# Reading a three-helix minibinder against a YlxR family protein, one mutant at a time

The target is a YlxR family protein from Pseudomonadota; the sequence shown may be one domain of it.

Target sequence: MTAIKHVPLRTCAGTGQKHPQSALLRFVNVQGVPTPEVMLGATRAPGRGVYVLPTPEALAAAVKRKAFANRIKTNRPPVGWDEILPFLKNR

Starting binder sequence: SEKEALINFAIDLNKIMAKVFRKLGNENLAKYFEDRAKMAEEKKEDYLKEGYTDFDFEEDKDNVISAGKFFLEMYGEEIEKVLSQ

Predicted starting complex, target first:
């Protein structure tokens, strides 16, 4: 089939809004740490993932909603969380 | 080709993040990104040969750009240090 110009929509686990899948990061469980993958179609990591917009705000919202605990079964902070914490405490 | 260049950039992005996490003392994540870079390198020739379409390229490009933007937002200073070595 030749290229069809529509992309699957996924819900951002942080914002609850739908976006093209390609606009979102897929977080996977890496030894208990939710970690975004650099996804090429041929090398997509197996298993469940959590899709989040590539922004600190969306990541923080996903953590508050427990998206990683619910979807990929980890309570550990995701990659990037340590960089967000100073903004939450100092500002 | 653009397709090969994108795959090489994705490989390099994984290698960069491996170095970042190693500098930060997170050996588990460093190894994860090293392994992802190795897997992409090993699959590159077959991926390009097996009908990597313009649609696949546009999907991968958007994904790689999204990952790069996230890493720059969260680890930009560390990335700059790795790149300036």
């Amino acid at each position: 089939m030749t290229a069809i110009k529509h992309v699957p929509l996924r819900t951002c686990a942080g914002t609850g809004q739908k976006h093209p899948q390609s606009a979102l990061l897929r977080f996977v469980n890496v030894q208990g740490v939710p970690t975004p993958e650099v996804m090429l179609g041929a090398t997509r990591a197996p298993g469940r993932g959590v899709y989040v917009l590539p922004t600190p705000e969306a990541l923080a919202a996903a953590v508050k909603r427990k998206a990683f605990a619910n979807r990929i079964k980890t309570n550990r902070p995701p990659v990037g969380w340590d960089e967000i914490l100073p903004f939450l405490k100092n500002r | 080709s653009e397709k090969e260049a994108l795959i090489n950039f994705a490989i390099d992005l994984n290698k960069i993040m491996a170095k970042v996490f190693r500098k930060l003392g997170n050996e588990n994540l460093a190894k994860y990104f090293e392994d992802r870079a190795k897997m992409a390198e090993e699959k590159k020739e077959d991926y390009l040969k097996e009908g990597y379409t313009d649609f696949d390229f546009e999907e991968d490009k958007d994904n790689v750009i999204s990952a790069g933007k996230f890493f720059l937002e969260m680890y930009g200073e560390e990335i700059e240090k790795v790149l300036s070595q």

Every structure and outcome below is computed, not measured: the effect of each sequence change is inferred from how a structure prediction model scores the interface.

## Helices 1 to 3 around V38, L40 and the V30/T35 strands

V64 and Y75 both sit on the binder's helix 3. The mutant V64F/Y75N puts a bulky aromatic ring at the first position and a small polar amide at the second. How does it compare with the template, meaning the best design so far, which here is the starting design?

Prediction: the modelled interaction gets much weaker, and the template stays as it is. In the template, V64 packs against the target's V38, while Y75 packs on V79 and hydrogen-bonds to the backbone of G80. The mutant has no pose reliable enough to show what replaces these contacts. Asparagine lacks tyrosine's ring, which may cost the packing at V79, but the two mutations can't be separated.

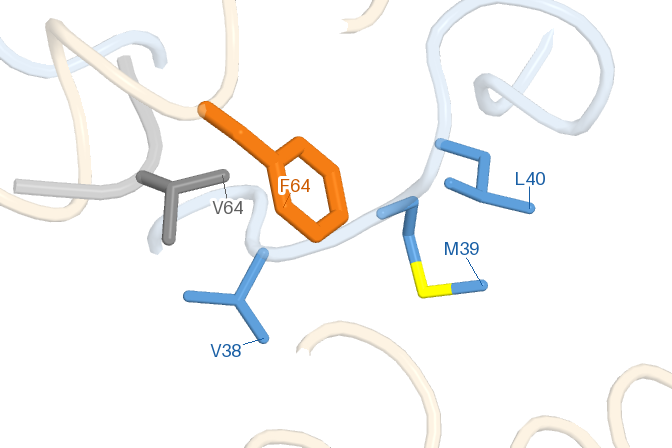
Close-up of V64F near target residues V38, M39 and L40, with the old side chain in gray, the new one in orange and the target's residues in blue. Dashes in these pictures mark polar contacts in a single prediction; the text goes by what most predictions agree on, which may be fewer bonds.

A10 is on helix 1 and Y32 on helix 2. What does A10Q/Y32R do, with a longer polar side chain at one position and a positive charge in place of an aromatic ring at the other?

Prediction: predicted binding is strongly reduced, so neither mutation is kept. The template's A10 rests on the target's L40, and its Y32 packs on V30 and T35. Again the model settles on no trustworthy arrangement for the mutant. A likely reason is that both changes bring polarity or charge to places where the template makes nonpolar contacts, though the pair doesn't show which matters more.

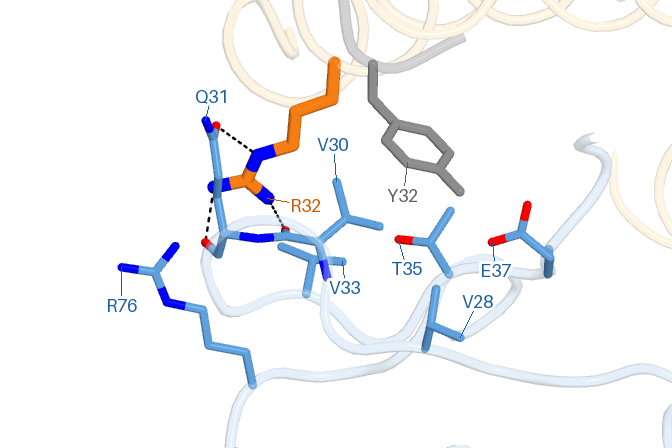
Close-up of Y32R with target residues V28, V30, Q31, V33, T35, E37 and R76.

## Helix 2 beside Q31, T35 and E37

N28 and F33 lie one turn or so apart on helix 2. In N28H/F33Q, one polar side chain replaces another, and a glutamine replaces a phenylalanine. Where does predicted binding go?

Prediction: it is reduced, and the template carries on unchanged. H28 keeps what N28 had, a hydrogen bond to the target's Q31 and packing against it. F33 packs firmly on T35, whereas Q33 only grazes T35 and P36. Since position 28 keeps its contacts, the lost aromatic surface at 33 is the likelier cause, although the mutations are not tested apart.

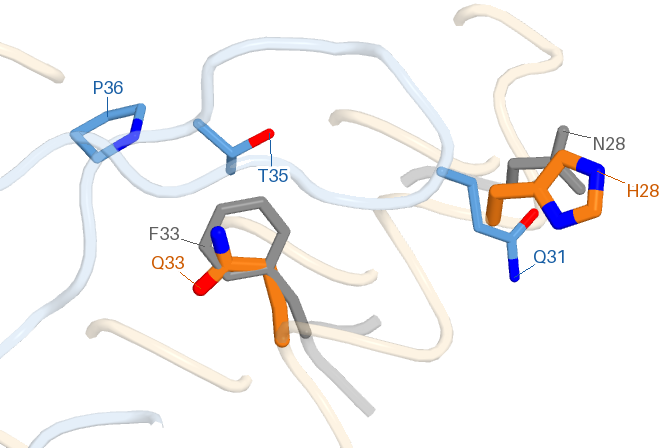
Close-up of N28H and F33Q with target residues Q31, T35 and P36.

R36 is on helix 2 and A67 on helix 3. The mutant R36E/A67V reverses a charge and slightly enlarges a small nonpolar side chain. Does the model favor it?

Prediction: predicted binding is essentially unchanged, and the template is not replaced. R36 forms a salt bridge with the target's E37 and hydrogen-bonds to the backbone of T43; E36 holds no lasting contact, as expected when an acid faces an acid. V67 shifts its packing from V38 to L25. Elsewhere L6 gains packing on L40, while contacts from M39, D62 and E73 disappear. A gain at 67 could be offsetting the loss at 36, but the contacts don't settle it.

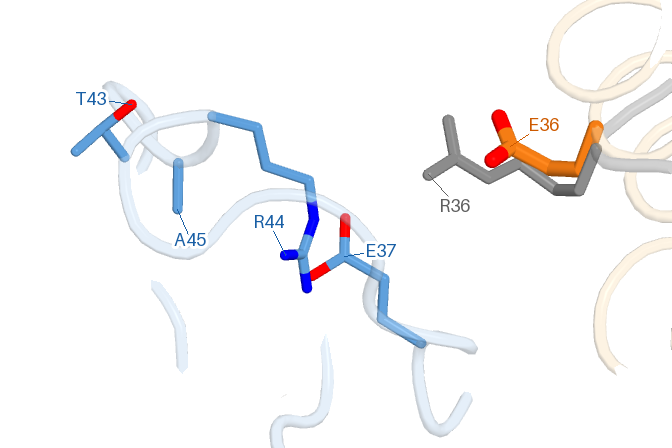
Close-up of R36E with target residues E37, T43, R44 and A45.

## Helix 3 from L24 to E83

N63 and M74 are both on helix 3. N63Y/M74F introduces two aromatic rings, one in place of an amide and one in place of a flexible thioether. What is the result?

Prediction: the modelled interaction gets stronger, and both mutations enter the template. N63 packs on the target's M39 and hydrogen-bonds to its backbone. Y63 instead packs on L24, L25, R26 and E37, with hydrogen bonds to the backbone of R26 and E37. F74 keeps M74's packing on P56, G80, E83 and I84 and adds T55 and L59. Larger aromatic surfaces plausibly account for the broader contact, which outweighs the loss of D62's hydrogen bond to S22 and V64's packing on V38. How much each mutation contributes is unknown.

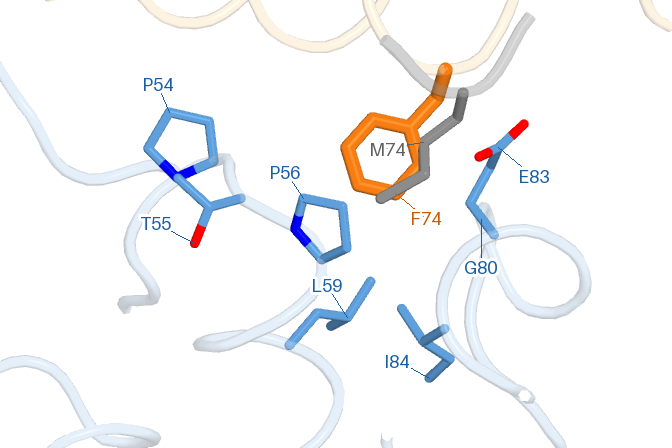
Close-up of M74F with target residues P54, T55, P56, L59, G80, E83 and I84.

E73 and Y75 flank the new F74. The mutant E73D/Y75E shortens one acidic side chain and turns an aromatic one into an acid. How does it fare against the updated template?

Prediction: predicted binding falls sharply, and the mutant is dropped. In the template, E73 packs on the target's P56, and Y75 packs on V79 while hydrogen-bonding to the backbone of G80. No dependable pose exists for the mutant. Y75E replaces a ring with a negative charge beside nonpolar V79, a plausible source of trouble, but E73D changes at the same time.

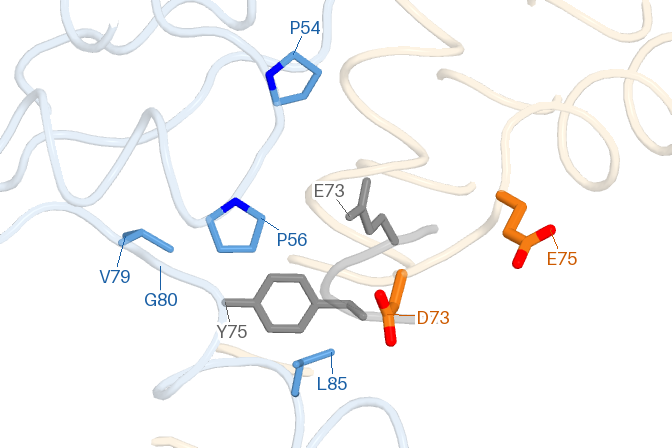
Close-up of E73D and Y75E with target residues P54, P56, V79, G80 and L85.

## Helices 1 and 2 at V38 and A42, and position 63

N14 is on helix 1 and L29 on helix 2. What happens when N14W/L29W gives each a tryptophan, the largest natural side chain?

Prediction: the modelled interaction becomes far weaker, and the template keeps N14 and L29. N14 hydrogen-bonds to the backbone of the target's V38 and packs on V38 itself; L29 packs on V30 and T35. The mutant's contacts can't be read with confidence. Size is the simplest suspect, since both replacements are much bulkier, but this pair alone assigns no blame.

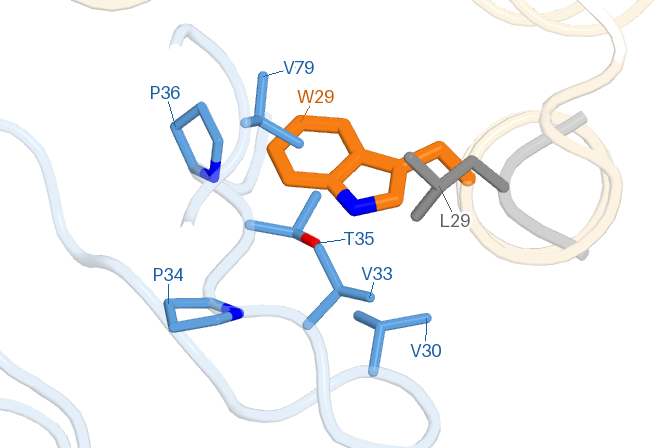
Close-up of L29W, laid onto the earlier design's pose, with target residues V30, V33, P34, T35, P36 and V79.

Now N14W is paired with a different partner. Y47, on helix 2, becomes phenylalanine, which keeps the ring and removes the hydroxyl. Where does N14W/Y47F land?

Prediction: predicted binding is again much reduced, and the template is retained. W14 packs on the target's V38 and L40 but lacks N14's hydrogen bond to the V38 backbone. F47 keeps packing on L40, yet loses Y47's packing on A42 and T43 and its hydrogen bond to T43. New contacts from R36 and D54 don't compensate. N14W now appears in two strongly weakened mutants, which raises suspicion without isolating it.

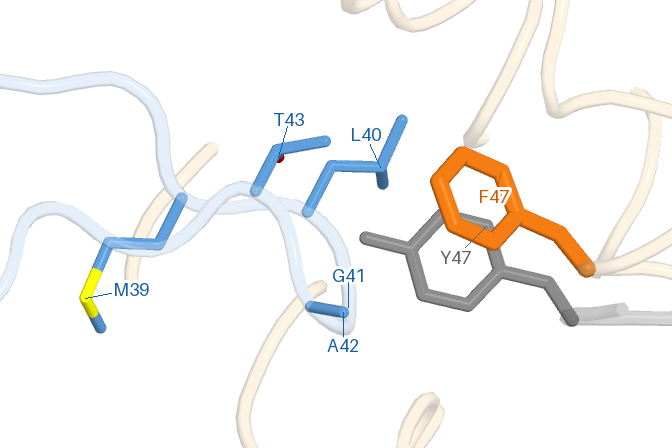
Close-up of Y47F with target residues M39, L40, G41, A42 and T43.

The next mutant, N14Y/Y63L, places a tyrosine on helix 1 and trades the helix 3 tyrosine for a leucine. What does the model make of it?

Prediction: the modelled interaction gets much weaker, leaving the template as before. Y14 still packs on the target's V38 and gains a hydrogen bond to the backbone of M39. At position 63, by contrast, the packing on L24, L25, R26 and E37 and both hydrogen bonds vanish; L63 merely brushes V38. Leucine is nonpolar but has neither ring nor hydroxyl, which probably explains the lost contacts there. Whether Y14 also hurts is open.

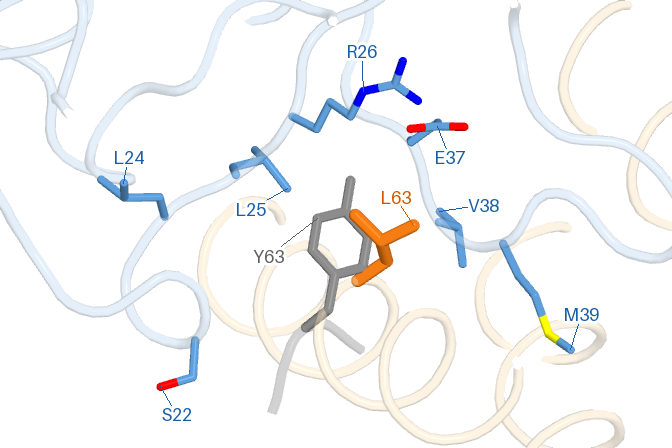
Close-up of Y63L with target residues S22, L24, L25, R26, E37, V38 and M39.

Two positions return in R36I/Y63V. One mutation removes a positive charge from helix 2, and the other puts a small branched side chain on helix 3. What follows?

Prediction: predicted binding is greatly reduced, and both original residues stay. I36 still packs on the target's M39 but gives up the salt bridge with E37 and the hydrogen bond to the T43 backbone. V63 has only faint contact with E37, V38, M39 and R44. Since R36E/A67V left predicted binding about level, the loss of Y63's ring is perhaps the heavier one here, but that comparison crosses different templates and partners.

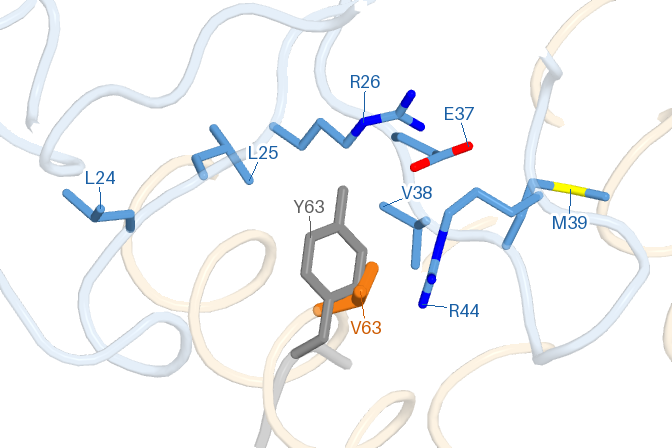
Close-up of Y63V with target residues L24, L25, R26, E37, V38, M39 and R44.

## The S22 edge and the L25/P54 surface

D62 and S66 are both on helix 3. In D62E/S66N, each side chain grows a little while staying polar. Does predicted binding move?

Prediction: it is improved, and the template takes up both mutations. D62 packs on the target's S22; E62 does so too and adds a hydrogen bond to it. N66 preserves S66's hydrogen bond to the backbone of S22. The longer acid may simply reach the serine better. The gain comes despite Y47 losing its contacts with T43 and Y63 its packing on R26, and the two mutations share the credit.

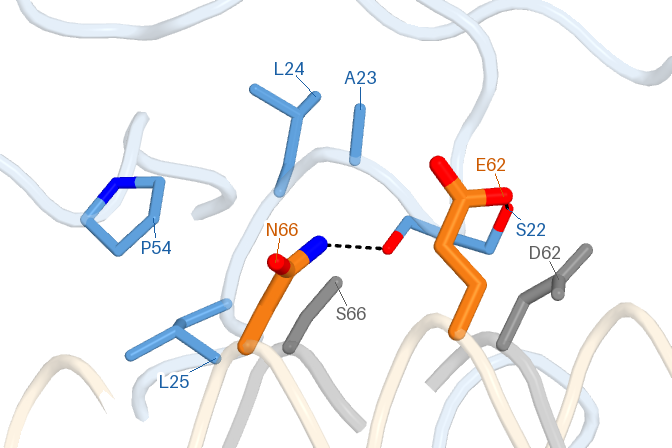
Close-up of S66N and D62E with target residues S22, A23, L24, L25 and P54.

L13 is on helix 1 and F70 on helix 3. The mutant L13M/F70W swaps one nonpolar side chain for another and a phenylalanine for a larger aromatic. What is the outcome?

Prediction: the modelled interaction gets weaker, and the template is kept. M13 packs on the target's V38 just as L13 does. F70 packs on L25, F27, P36, P54, L59 and V79; W70 keeps L25, P54 and L59, adds T55, and loses the rest. Tryptophan's extra bulk may suit this surface less well. Other contacts shift too, including the loss of the salt bridge between R36 and the target's E37, so F70W is a suspect rather than a proven cause.

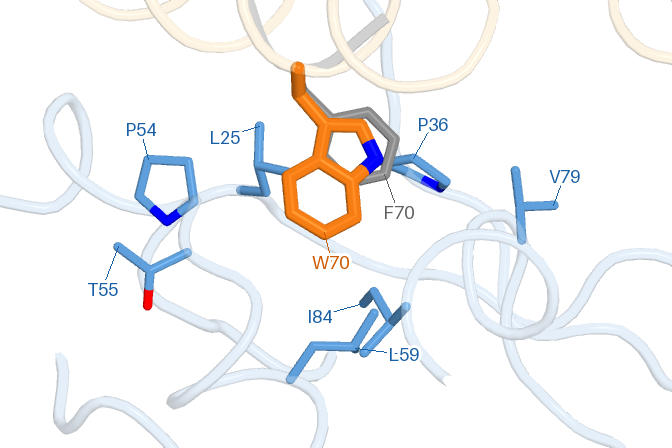
Close-up of F70W with target residues L25, P36, P54, T55, L59, V79 and I84.

Y63Q/N66S puts a polar, ringless side chain at 63 and brings back the starting serine at 66. How does it rank?

Prediction: predicted binding drops by a large margin, so Y63 and N66 remain. Y63 packs on the target's S22, L24, L25, E37, A42 and T43 and hydrogen-bonds to the backbone of R26 and E37. Q63 has a hydrogen bond to the backbone of L24 and packing on M39, little by comparison. S66 only skims its neighbors and loses the hydrogen bond to the S22 backbone. The missing ring at 63 is a reasonable part of the explanation, with an unknown share due to 66.

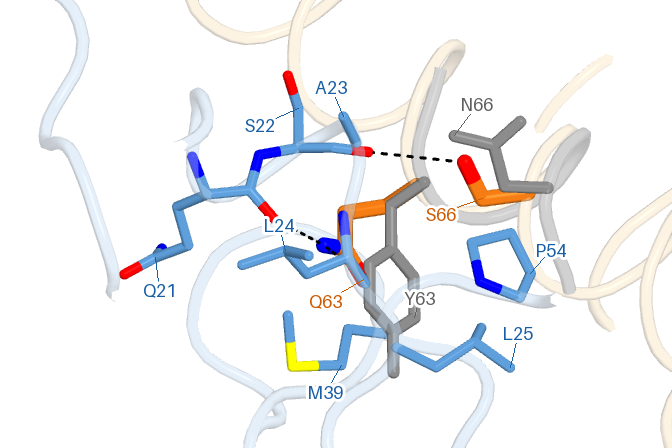
Close-up of Y63Q and N66S with target residues Q21, S22, A23, L24, L25, M39 and P54.

## L40, R44 and V7 at the rim

A10 and Y75 come up again, on helices 1 and 3. What does A10W/Y75I do, with a very large ring replacing a methyl group and a nonpolar branched side chain replacing tyrosine?

Prediction: the modelled interaction is much weaker, and the template is not changed. W10 actually touches more of the target than A10 did, packing on V38, M39 and L40 rather than L40 alone. I75 loses the packing on V79 and G80 and the hydrogen bond to the G80 backbone, packing on E83 instead. Isoleucine has no polar group to replace that hydrogen bond. More contact at one position evidently doesn't guarantee a better complex.

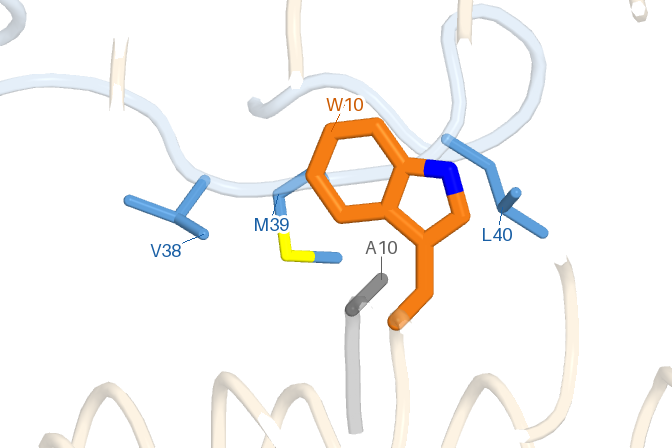
Close-up of A10W with target residues V38, M39 and L40.

A40 is on helix 2 and E59 on helix 3. A40I/E59Q enlarges a nonpolar side chain and neutralizes an acidic one of similar size. Is the template better or worse for it?

Prediction: predicted binding is improved, and both mutations join the template. I40 packs on the target's T43 instead of M39. E59 gives up a salt bridge with R44 and hydrogen bonds to Q21 and T43, while Q59 packs on V7 and S22 and hydrogen-bonds to S22. K43 also gains a hydrogen bond to the backbone of A42. The contacts don't clearly explain why this exchange comes out ahead, nor which mutation drives it.

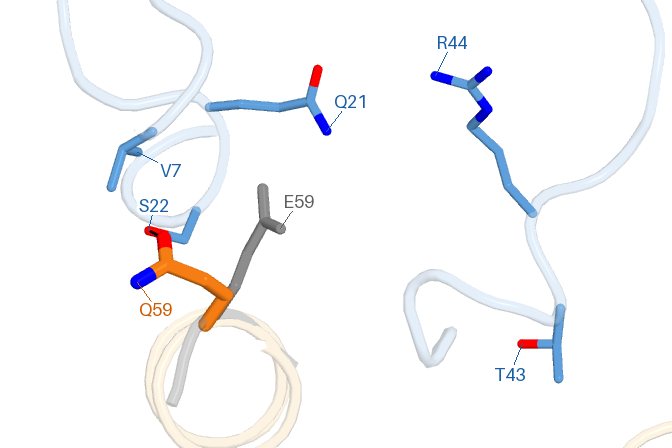
Close-up of E59Q with target residues V7, Q21, S22, T43 and R44.

L13 appears once more, now with F55, which lies on helix 3. How does L13H/F55V compare, with a polar ring at 13 and a smaller nonpolar side chain at 55?

Prediction: the modelled interaction gets far weaker, and neither mutation is adopted. H13 still packs on the target's V38. F55 packs on K5 and V7, but V55 has no stable contact, probably because valine is too small to reach. Q59's hydrogen bond to S22 and F70's packing on P54 also go. That points toward position 55, without clearing histidine at 13.

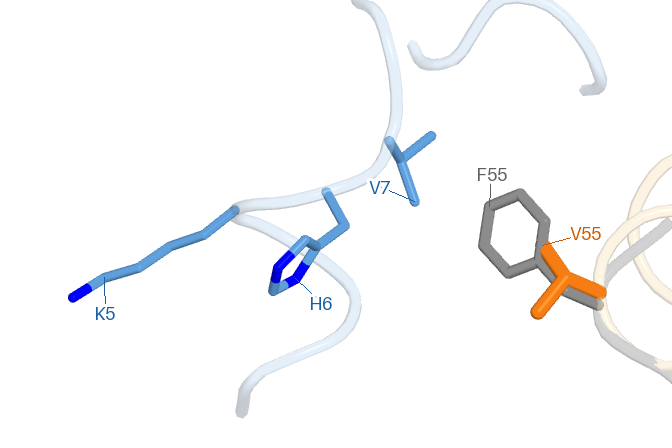
Close-up of F55V with target residues K5, H6 and V7.

## The whole complex

The best design overall is the template as it now stands, carrying N63Y/M74F/D62E/S66N/A40I/E59Q. Its predicted binding is much improved over the starting design, and the model is confident of the interface.

Final binder sequence: SEKEALINFAIDLNKIMAKVFRKLGNENLAKYFEDRAKMIEEKKEDYLKEGYTDFDFEQDKEYVINAGKFFLEFYGEEIEKVLSQ

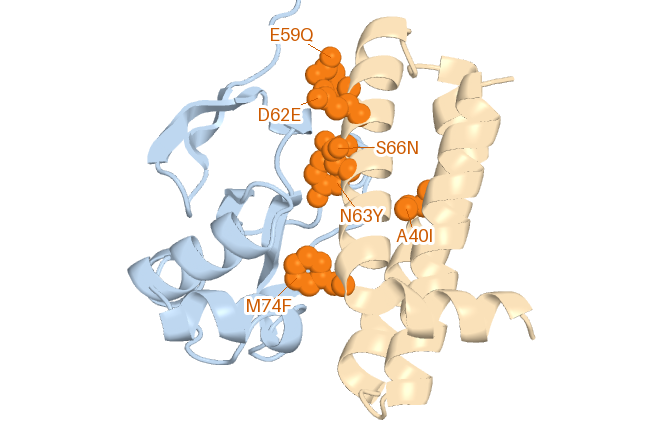
The whole final complex, with the target in pale blue, the binder in pale orange and the side chains that differ from the start as orange spheres.

## What this target wants from a binder

The predictions favor an aromatic helix 3. Position 63 has the most consistent record: tyrosine arrives with a gain, and leucine, valine and glutamine each come with a large loss, always alongside another mutation. F70 and F74 cover the nonpolar surface around L25, P54, P56 and I84, and F55 reaches V7. Y75 is best left alone, since asparagine, glutamic acid and isoleucine all accompany large losses.

Near the target's S22, polar side chains that can hydrogen-bond look suitable: E62, N66 and Q59. On helix 2, the predictions favor keeping L29, Y32 and F33 against V30 and T35, and avoiding charge or glutamine there. R36 pairs sensibly with E37, but its importance is uncertain, because reversing its charge alongside A67V costs nothing overall.

On helix 1, the small A10 and the polar N14 appear preferable to the bulkier side chains tried, and L13 to methionine or histidine. Because every mutant changes two positions, these remain computed tendencies, worth testing one mutation at a time.